# Antibody Fv design against a CHC2-type zinc finger protein

Target, a Paraburkholderia zinc finger CHC2-type domain-containing protein: MPSDIIAVVSQFVSLQQGLRAYWGRCPFHDERGMTHFSVNPATQRFYCFGCGRGGGVDDFLRYIEERGKQR

Starting Fv: VH: QVHLEESGGGLVKPGGSLRLSCVASGFTFDDYMMSWIRQAPGKGLEWLSYIARGNLFDSNADSMKGRFTISRDNARSSLYLQVHSLRVEDTAVYYCARDHVVGGRNTNALDHWGQGTLVTVSS VL: QSALTQPPSASGTPGQRVTISCSGSSSNIGRSYVHWYQQLPGTAPKLLIYSNSNRFSGVPDRFSGSRSGTSASLAISGLRSEDEADYYCAALDIDLVGYVFGTGTKVTVL

A model of the two together, with the target as the first chain:
Amino acid sequence: MPSDIIAVVSQFVSLQQGLRAYWGRCPFHDERGMTHFSVNPATQRFYCFGCGRGGGVDDFLRYIEERGKQR
Amino acid sequence: QVHLEESGGGLVKPGGSLRLSCVASGFTFDDYMMSWIRQAPGKGLEWLSYIARGNLFDSNADSMKGRFTISRDNARSSLYLQVHSLRVEDTAVYYCARDHVVGGRNTNALDHWGQGTLVTVSS
Amino acid sequence: QSALTQPPSASGTPGQRVTISCSGSSSNIGRSYVHWYQQLPGTAPKLLIYSNSNRFSGVPDRFSGSRSGTSASLAISGLRSEDEADYYCAALDIDLVGYVFGTGTKVTVL
């Protein structure tokens, strides 16, 4: 069962569906104001326009684990 | 002094290809998100594509789909735009630009631009 | 592909205040910061205002920006002949997953 990035990320981030991507608040830093975190189902990649973190499902889970250890 | 210099433009026939280059100096190129923007003669600005710091993410405007490919070579402090299947409407000045950073965060403004390189597509 | 809507031109005499509007939507200005660029004739654009109202380094305080709802505004007070240029707003659009520019406004100093 391959992990779909939307299914994985939605367990941690409230996502809104846009035209080409899903959008939410970045879970990797304390962001105020504008929504800058995107998840692209076609490419199976995420990117935060604020902090610059991005990658696939495995990268997402690694960053989530790192944040949980600190906090 | 941040400097961006585009090259690789010129006159090309419809259906042709070009590789545009942007050489960066005066800053740590690896740390910045980069974009390509174009401006047709007498027209406004059109964002084409951006590329993240590590080549991990890209997004292209609809007008580019399937014909343009953005890439970067951090060892050479260089940004590229490979353009294929050129059309007359692709005639424009092509700019590279750097994303603005404040307090370790991208503002998504473009704080430095090159002087541009002209691509003319004509039979 | 939507663009942000700007008036095609604006004009004033030296010393006057000129205001340029920028109209967008909930997918761009309504959710994202607005930036402004100045393009002098024959030159590349330069960043003028970032994140709605912050002046970029070296930009005179007679330039100011604001955002409200799905619209933004650039004001130039104390208009000078060197302000004659094209002005563009821009924002990230969450539906396009990319940047959109405004249609551009040519400011003429009379």
């Amino acid at each position: 069962m391959p992990s779909d990035i939307i299914a994985v990320v939605s367990q941690f981030v409230s996502l809104q569906q846009g035209l080409r991507a899903y959008w939410g608040r970045c879970p990797f830093h304390d962001e105020r104001g504008m929504t800058h975190f995107s998840v692209n189902p076609a490419t199976q990649r995420f990117y935060c326009f604020g902090c610059g973190r991005g990658g696939g499902v495995d990268d997402f889970l690694r960053y989530i684990e790192e944040r949980g250890k600190q906090r | 002094q941040v400097h961006l210099e585009e090259s690789g433009g010129g006159l090309v026939k419809p259906g042709g290809s070009l590789r545009l280059s942007c050489v960066a100096s005066g800053f740590t190129f690896d740390d910045y998100m980069m974009s390509w923007i174009r401006q047709a003669p007498g027209k406004g600005l059109e964002w084409l594509s951006y590329i993240a710091r590590g080549n991990l993410f890209d997004s292209n405007a609809d007008s580019m789909k399937g014909r343009f490919t953005i890439s970067r070579d951090n060892a050479r402090s260089s940004l590229y735009l490979q353009v294929h299947s050129l059309r007359v409407e692709d005639t424009a000045v092509y700019y590279c630009a750097r994303d603005h950073v404040v307090g370790g965060r991208n503002t998504n403004a473009l704080d430095h631009w090159g002087q541009g390189t002209l691509v003319t597509v004509s039979s | 592909q939507s663009a942000l809507t700007q008036p095609p031109s604006a004009s004033g005499t030296p010393g006057q205040r000129v205001t340029i509007s920028c109209s967008g939507s909930s997918s761009n200005i309504g959710r994202s910061y607005v930036h402004w660029y100045q393009q002098l004739p024959g030159t590349a654009p330069k960043l003028l205002i970032y994140s709605n109202s912050n002046r970029f380094s070296g930009v005179p305080d007679r330039f100011s920006g604001s955002r409200s709802g799905t619209s933004a505004s650039l004001a130039i007070s104390g208009l000078r002949s060197e302000d004659e240029a094209d002005y563009y707003c821009a924002a990230l659009d969450i539906d396009l997953v990319g940047y959109v520019f405004g249609t551009g406004t040519k400011v003429t100093v009379l």

The site spans strand residues W23 and Y47 and neighboring loops carrying L19, M34, H36 and F49. Heavy- and light-chain residues are prefixed H: and L:, target residues have no prefix, and numbering is sequential along each chain. All structures and binding outcomes here are model predictions, not assay measurements. Each step is compared with the baseline, the best design up to that point.

Step 1. L:S32Y + L:L92K replaces a serine grazing M34 and a leucine resting against W23, H36 and F49. The design ranks far lower. The tyrosine hydrogen-bonds to the T35 backbone and the lysine to H36, but position 92 loses W23. A charge may suit this aromatic patch poorly, though either mutation could be responsible.

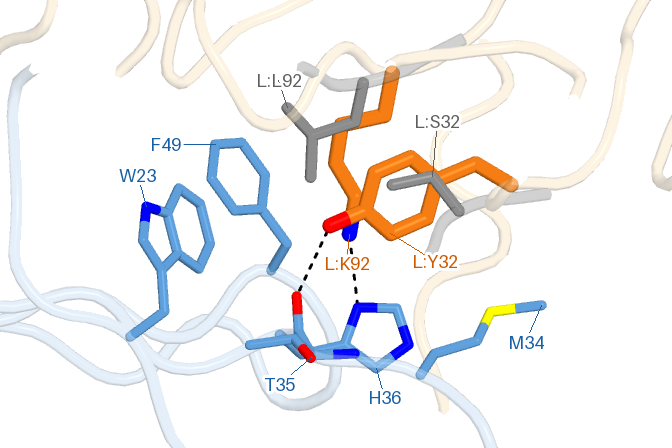
L:S32Y and L:L92K near W23, T35, H36 and F49, with old side chains gray, new ones orange and target residues blue. The close-ups each come from a single predicted structure, whose polar contacts are dashed; a bond that most other predictions lack is treated as absent in the text.

Step 2. H:Y50R + H:R105D + L:Y33F alters residues lying against F49, H29 and M34, respectively. This ranks far lower. The model cannot place the Fv reliably, so there are no contacts to explain why.

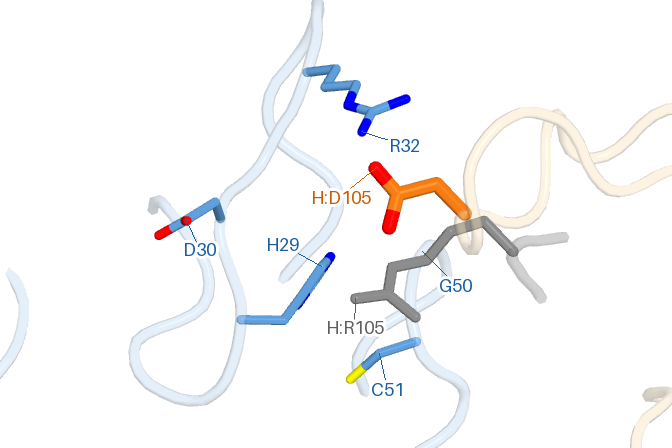
H:R105D near H29, D30 and R32.

Step 3. H:F57A removes a CDR-H2 ring that leans on Y47. The design ranks higher and becomes the baseline. The alanine's backbone hydrogen-bonds to D59, H:A52 reaches G54, and H:R53 forms a backbone-to-backbone bond with G52. Losing the ring probably lets the loop settle against this glycine-rich strand, outweighing losses such as the H:D62 salt bridge to R20.

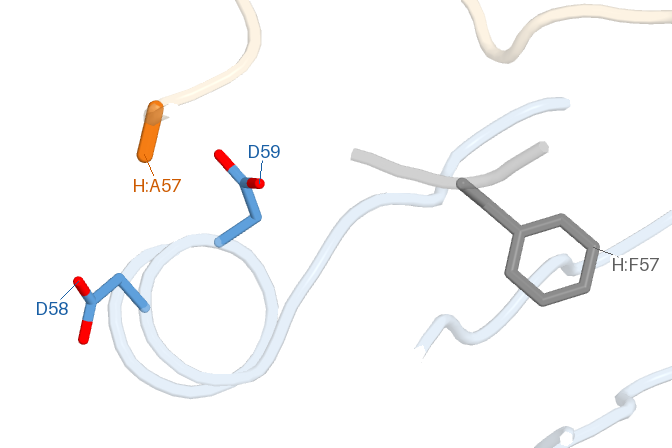
H:F57A near D58 and D59, with the old binder overlaid on the new pose.

Step 4. L:S32N + L:L92V changes the serine skimming M34 and H36 and the leucine contacting H36 and F49. The pair ranks far lower. Asparagine adds nothing, and valine keeps only F49, perhaps being too short to reach H36.

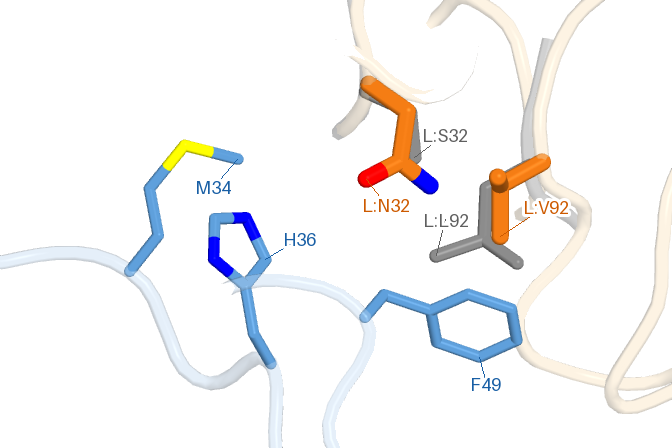
L:S32N and L:L92V near M34, H36 and F49.

Step 5. H:Y50I + H:A52D + H:R105W replaces a tyrosine on Y47 and F49, an alanine on Y47, R53 and G54, and an arginine bonded to the D30 backbone. The result ranks far lower. The pose moves, and although tryptophan covers H29, D30 and R32, H:R53 loses G52. Aspartate may fit badly in the alanine's snug spot.

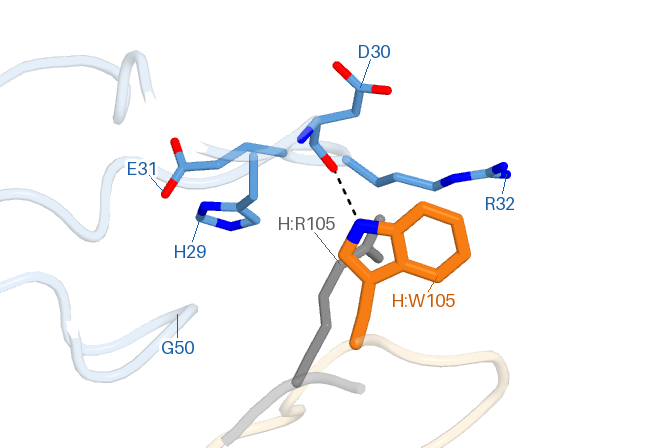
H:R105W near H29, D30 and R32.

Step 6. H:R53S + H:A57K + L:D95E changes residues touching G52, D59 and L19, respectively; the arginine also sits near the target's like-charged R53. The design ranks lower. All three keep their partners, and serine adds a hydrogen bond to G52 while losing the arginine's packing there. The contacts offer no clear explanation.

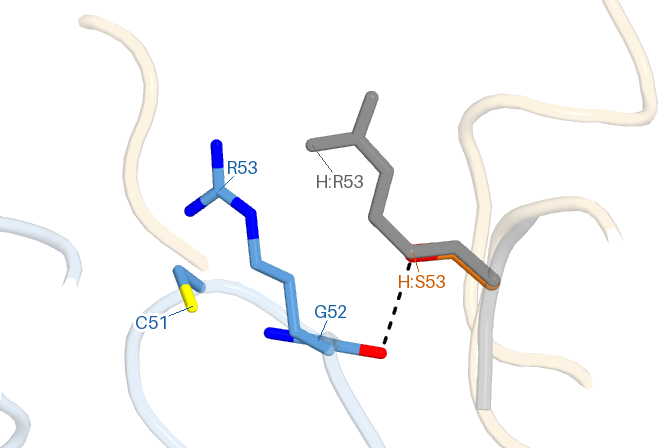
H:R53S near C51, G52 and R53.

Step 7. H:Y50L swaps out the ring touching Y47 and F49. It ranks lower. Leucine retains only F49, and CDR-H2 loses backbone bonds to D59 and R62. The tyrosine probably helps seat this loop in a way a smaller aliphatic side chain cannot.

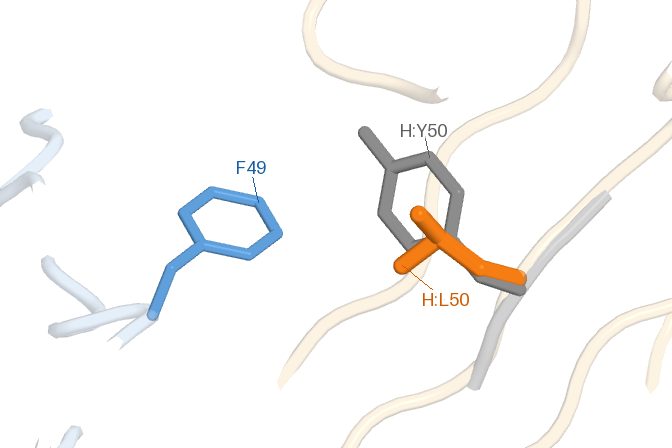
H:Y50L near F49, with the old binder overlaid on the new pose.

Step 8. H:D58Q + H:R105F + L:S32D replaces an aspartate salt-bridged to R45, the arginine bonded to D30 and the serine skimming M34 and H36. This combination ranks lower. In a shifted pose, phenylalanine lies against H29, G50 and C51, and L:D32 bonds to H36. Glutamine makes no lasting contact, so the lost salt bridge may contribute.

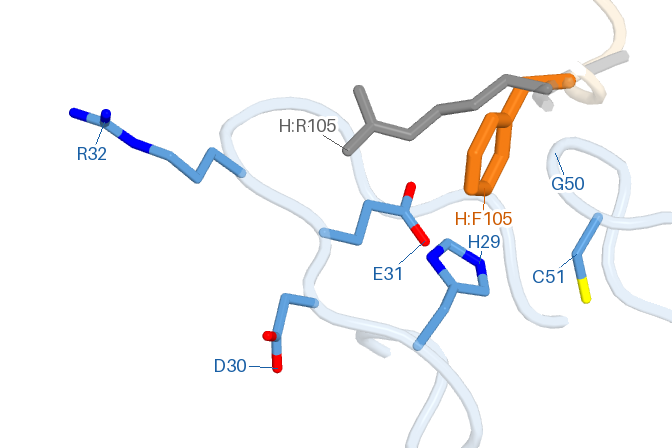
H:R105F near H29, G50 and C51.

Step 9. H:R105L + H:N106R changes two CDR-H3 residues, bonded to the backbones of D30 and G50. The pair ranks higher and is carried forward. The Fv repositions: leucine meets H29 and C51, while the new arginine keeps the G50 backbone bond and extends over G52. A long side chain plausibly suits these exposed glycines, but the two mutations' effects cannot be separated.

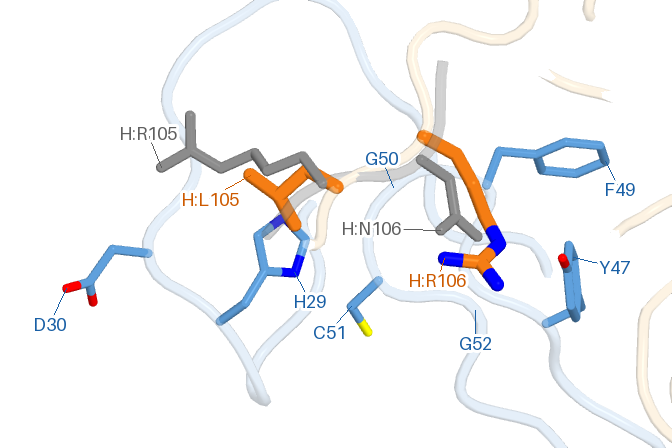
H:R105L and H:N106R near H29, G50, C51 and G52.

Step 10. L:S32T + L:L92H replaces the serine, now hydrogen-bonded to H36, and the leucine on H36 and F49. The design ranks far lower. Threonine only brushes M34, and histidine touches W23 and F49. Both let go of H36, as does the L:R31 backbone, which probably accounts for some of the drop.

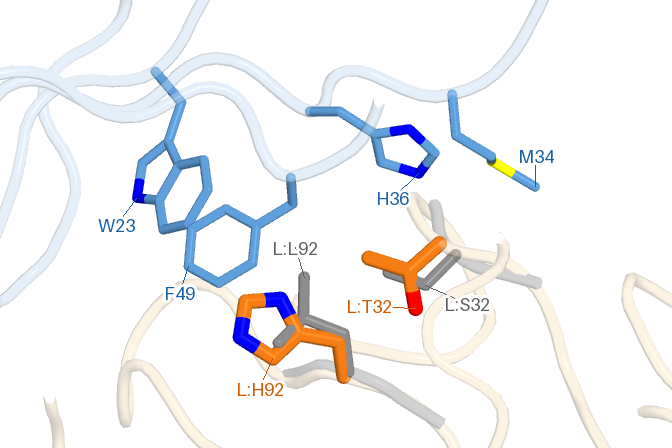
L:S32T and L:L92H near W23, M34, H36 and F49.

Step 11. L:I29F + L:Y33F + L:I94R alters an isoleucine grazing M34, a tyrosine on G33 and M34, and an isoleucine on W23 and H36. Together they rank lower. L:F29 finds no partner, L:F33 lacks the tyrosine's hydrogen bond to the M34 backbone, and L:R94 keeps W23 but not H36. Any of these losses could matter.

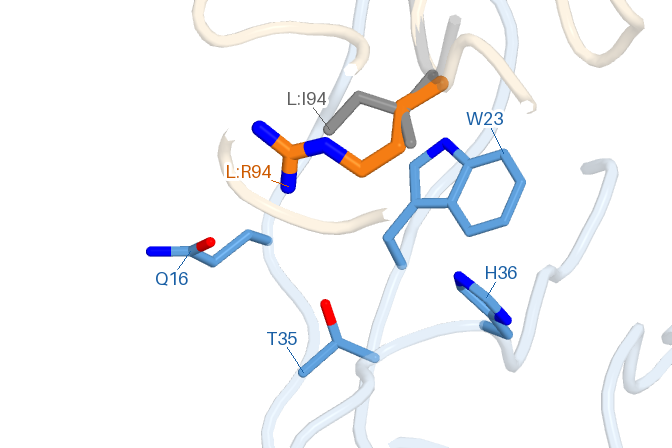
L:I94R near W23 and H36.

Step 12. L:F56Y + L:I94T + L:V97D changes a phenylalanine with no stable target contact, the isoleucine on W23 and H36, and a valine on W23. The design ranks higher and takes over as baseline. L:Y56 stays out of contact, and threonine preserves the isoleucine's interactions. Aspartate hydrogen-bonds to W23 and the backbones of L19, R20 and A21. A carboxylate suits a loop presenting backbone NH groups, making this the likeliest contributor, although it is not tested alone.

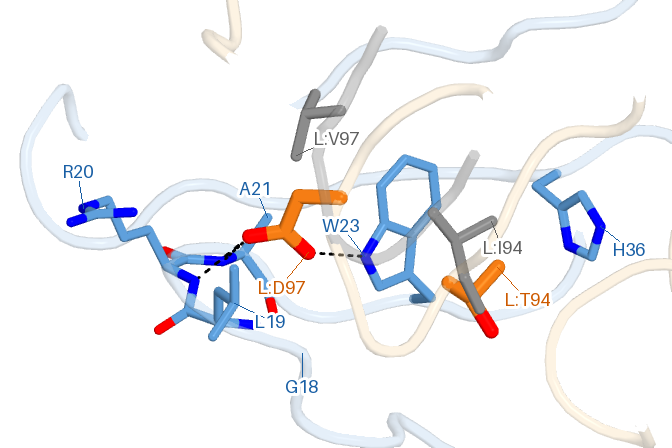
L:I94T and L:V97D near L19, R20, A21, W23 and H36.

Step 13. H:G104H + L:G30E + L:L92H replaces a glycine with no lasting contact, another grazing M34, and the leucine on W23 and H36. This ranks far lower. The former glycines gain almost nothing, and L:H92 and L:R31 both lose H36. That echoes step 10, though removing glycines may also strain the loops.

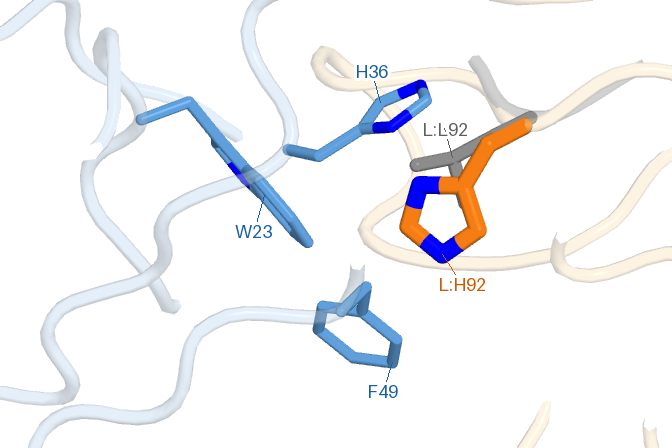
L:L92H near W23, H36 and F49.

Step 14. H:L56G + L:N52D changes a leucine lying on Y47 and G54 and an asparagine just reaching M34. The outcome ranks far lower. Neither new residue holds a contact, the pose moves, and H:R53 and H:N55 lose bonds to G52 and R45. The leucine may help brace CDR-H2 against the strands.

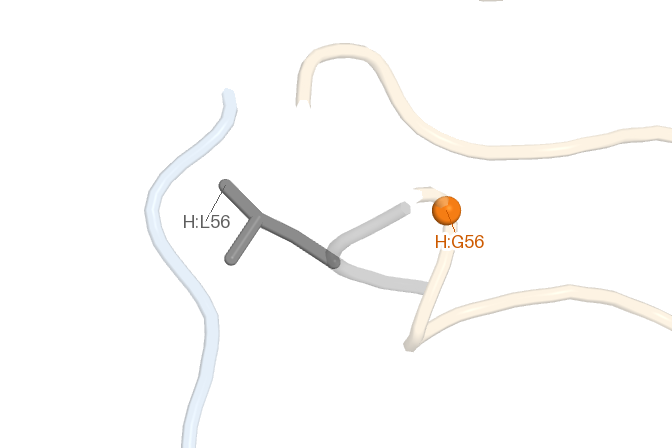
H:L56G, with the old binder overlaid on the new pose and no target residue near enough to draw.

Step 15. H:R106N + L:S32T + L:D97E replaces the arginine along G50 to G52, the serine bonded to H36, and the aspartate bonded to L19 through A21. The trio ranks far lower. With the pose shifted, asparagine reaches only G50 and threonine loses H36. Glutamate bonds to N40 instead of the loop backbone, suggesting that length matters as well as charge.

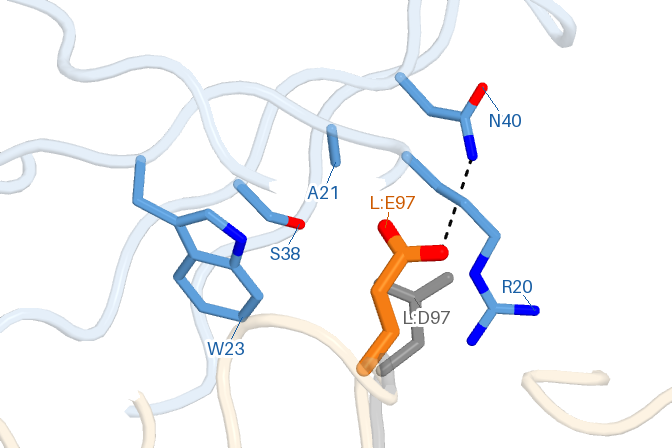
L:D97E near R20, A21, W23 and N40, with the old binder overlaid on the new pose.

Step 16. H:A57P + L:S32R + L:T94N alters an alanine now on Y47, the serine bonded to H36, and the threonine on W23 and H36. The design ranks far lower. The Fv shifts, proline makes no stable contact, arginine bonds to the T35 backbone, and asparagine keeps only W23. Proline may distort CDR-H2, and H36 again loses partners.

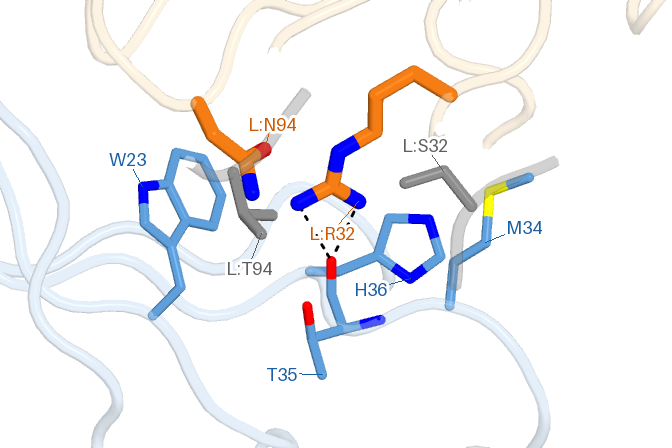
L:S32R and L:T94N near W23, T35 and H36.

Step 17. L:S32T alone adds a methyl group to the serine bonded to H36. It ranks lower. Threonine merely skims M34 and T35, and L:R31 moves from H36 to T35. Even slight extra bulk seems to disturb how CDR-L1 meets this loop.

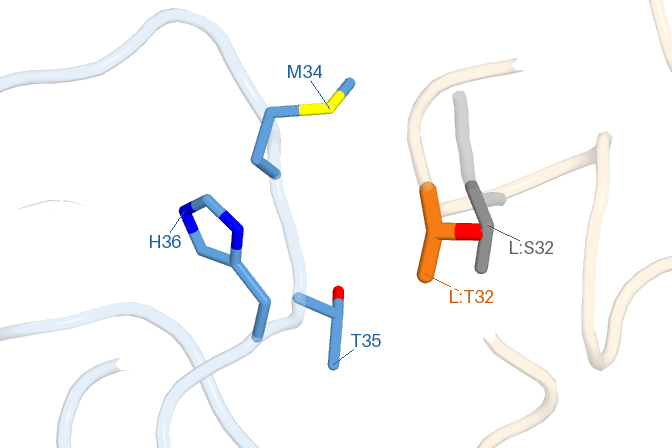
L:S32T near M34, T35 and H36.

Step 18. H:L56Y + L:Y33A + L:L96V replaces the leucine on Y47 and G54, the tyrosine covering G33 to T35, and a leucine grazing L19. The result ranks far lower. H:Y56 spreads onto R45 and G55, and valine still grazes L19. Alanine scarcely reaches M34, and L:R31 and L:S32 lose H36, so a loosened CDR-L1 is a plausible cause.

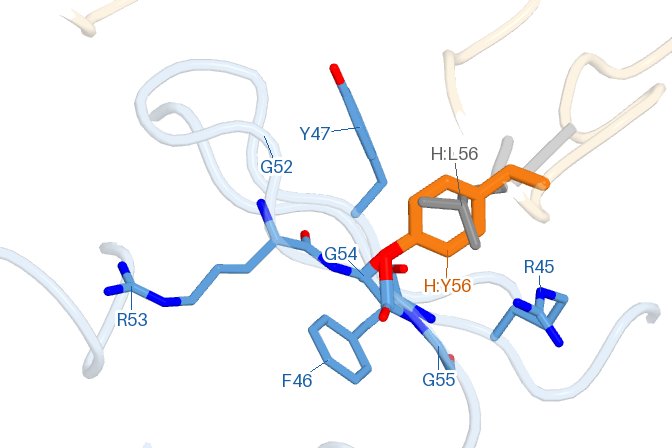
H:L56Y near R45, Y47, G54 and G55.

The best design comes from step 12 and carries H:F57A + H:R105L + H:N106R + L:F56Y + L:I94T + L:V97D. It ranks far higher than the start, with a confidently predicted interface.

Final Fv: VH: QVHLEESGGGLVKPGGSLRLSCVASGFTFDDYMMSWIRQAPGKGLEWLSYIARGNLADSNADSMKGRFTISRDNARSSLYLQVHSLRVEDTAVYYCARDHVVGGLRTNALDHWGQGTLVTVSS VL: QSALTQPPSASGTPGQRVTISCSGSSSNIGRSYVHWYQQLPGTAPKLLIYSNSNRYSGVPDRFSGSRSGTSASLAISGLRSEDEADYYCAALDTDLDGYVFGTGTKVTVL

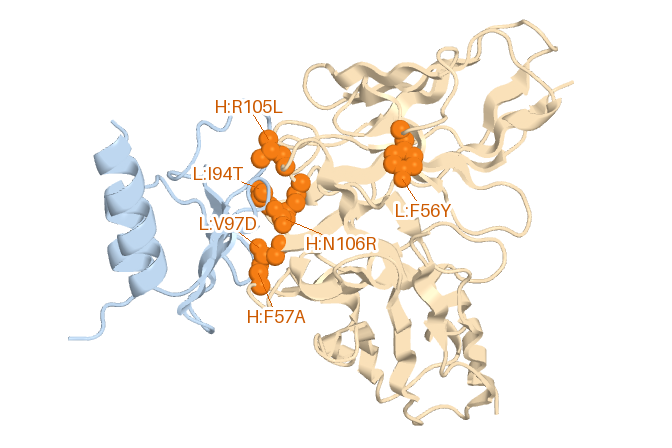
The final complex, with the target pale blue, the binder pale orange and side chains that differ from the start as orange spheres.

On the heavy chain, the predictions favor a small residue at H:57 and an aromatic one at H:50, both supported by single mutations. H:M33, H:A52 and H:L56 complete a nonpolar surface against Y47 and F49. H:R53 and a long arginine at H:106 lie along the G50 to G52 stretch and bond to its backbone, with leucine at H:105 against C51.

On the light chain, they favor serine at L:32 bonding to H36, tyrosine at L:33 over the M34 loop, and leucine at L:92 with threonine at L:94 against W23 and H36. A short carboxylate at L:97 suits the L19 to A21 backbone. Of these, only L:32 is tested alone.

The predictions argue against anything larger than serine at L:32 and against an aliphatic replacement for H:Y50. More tentatively, because the evidence comes from combined mutations, they disfavor replacing L:L92, trimming L:Y33 or H:L56, lengthening L:D97, and placing proline at H:57.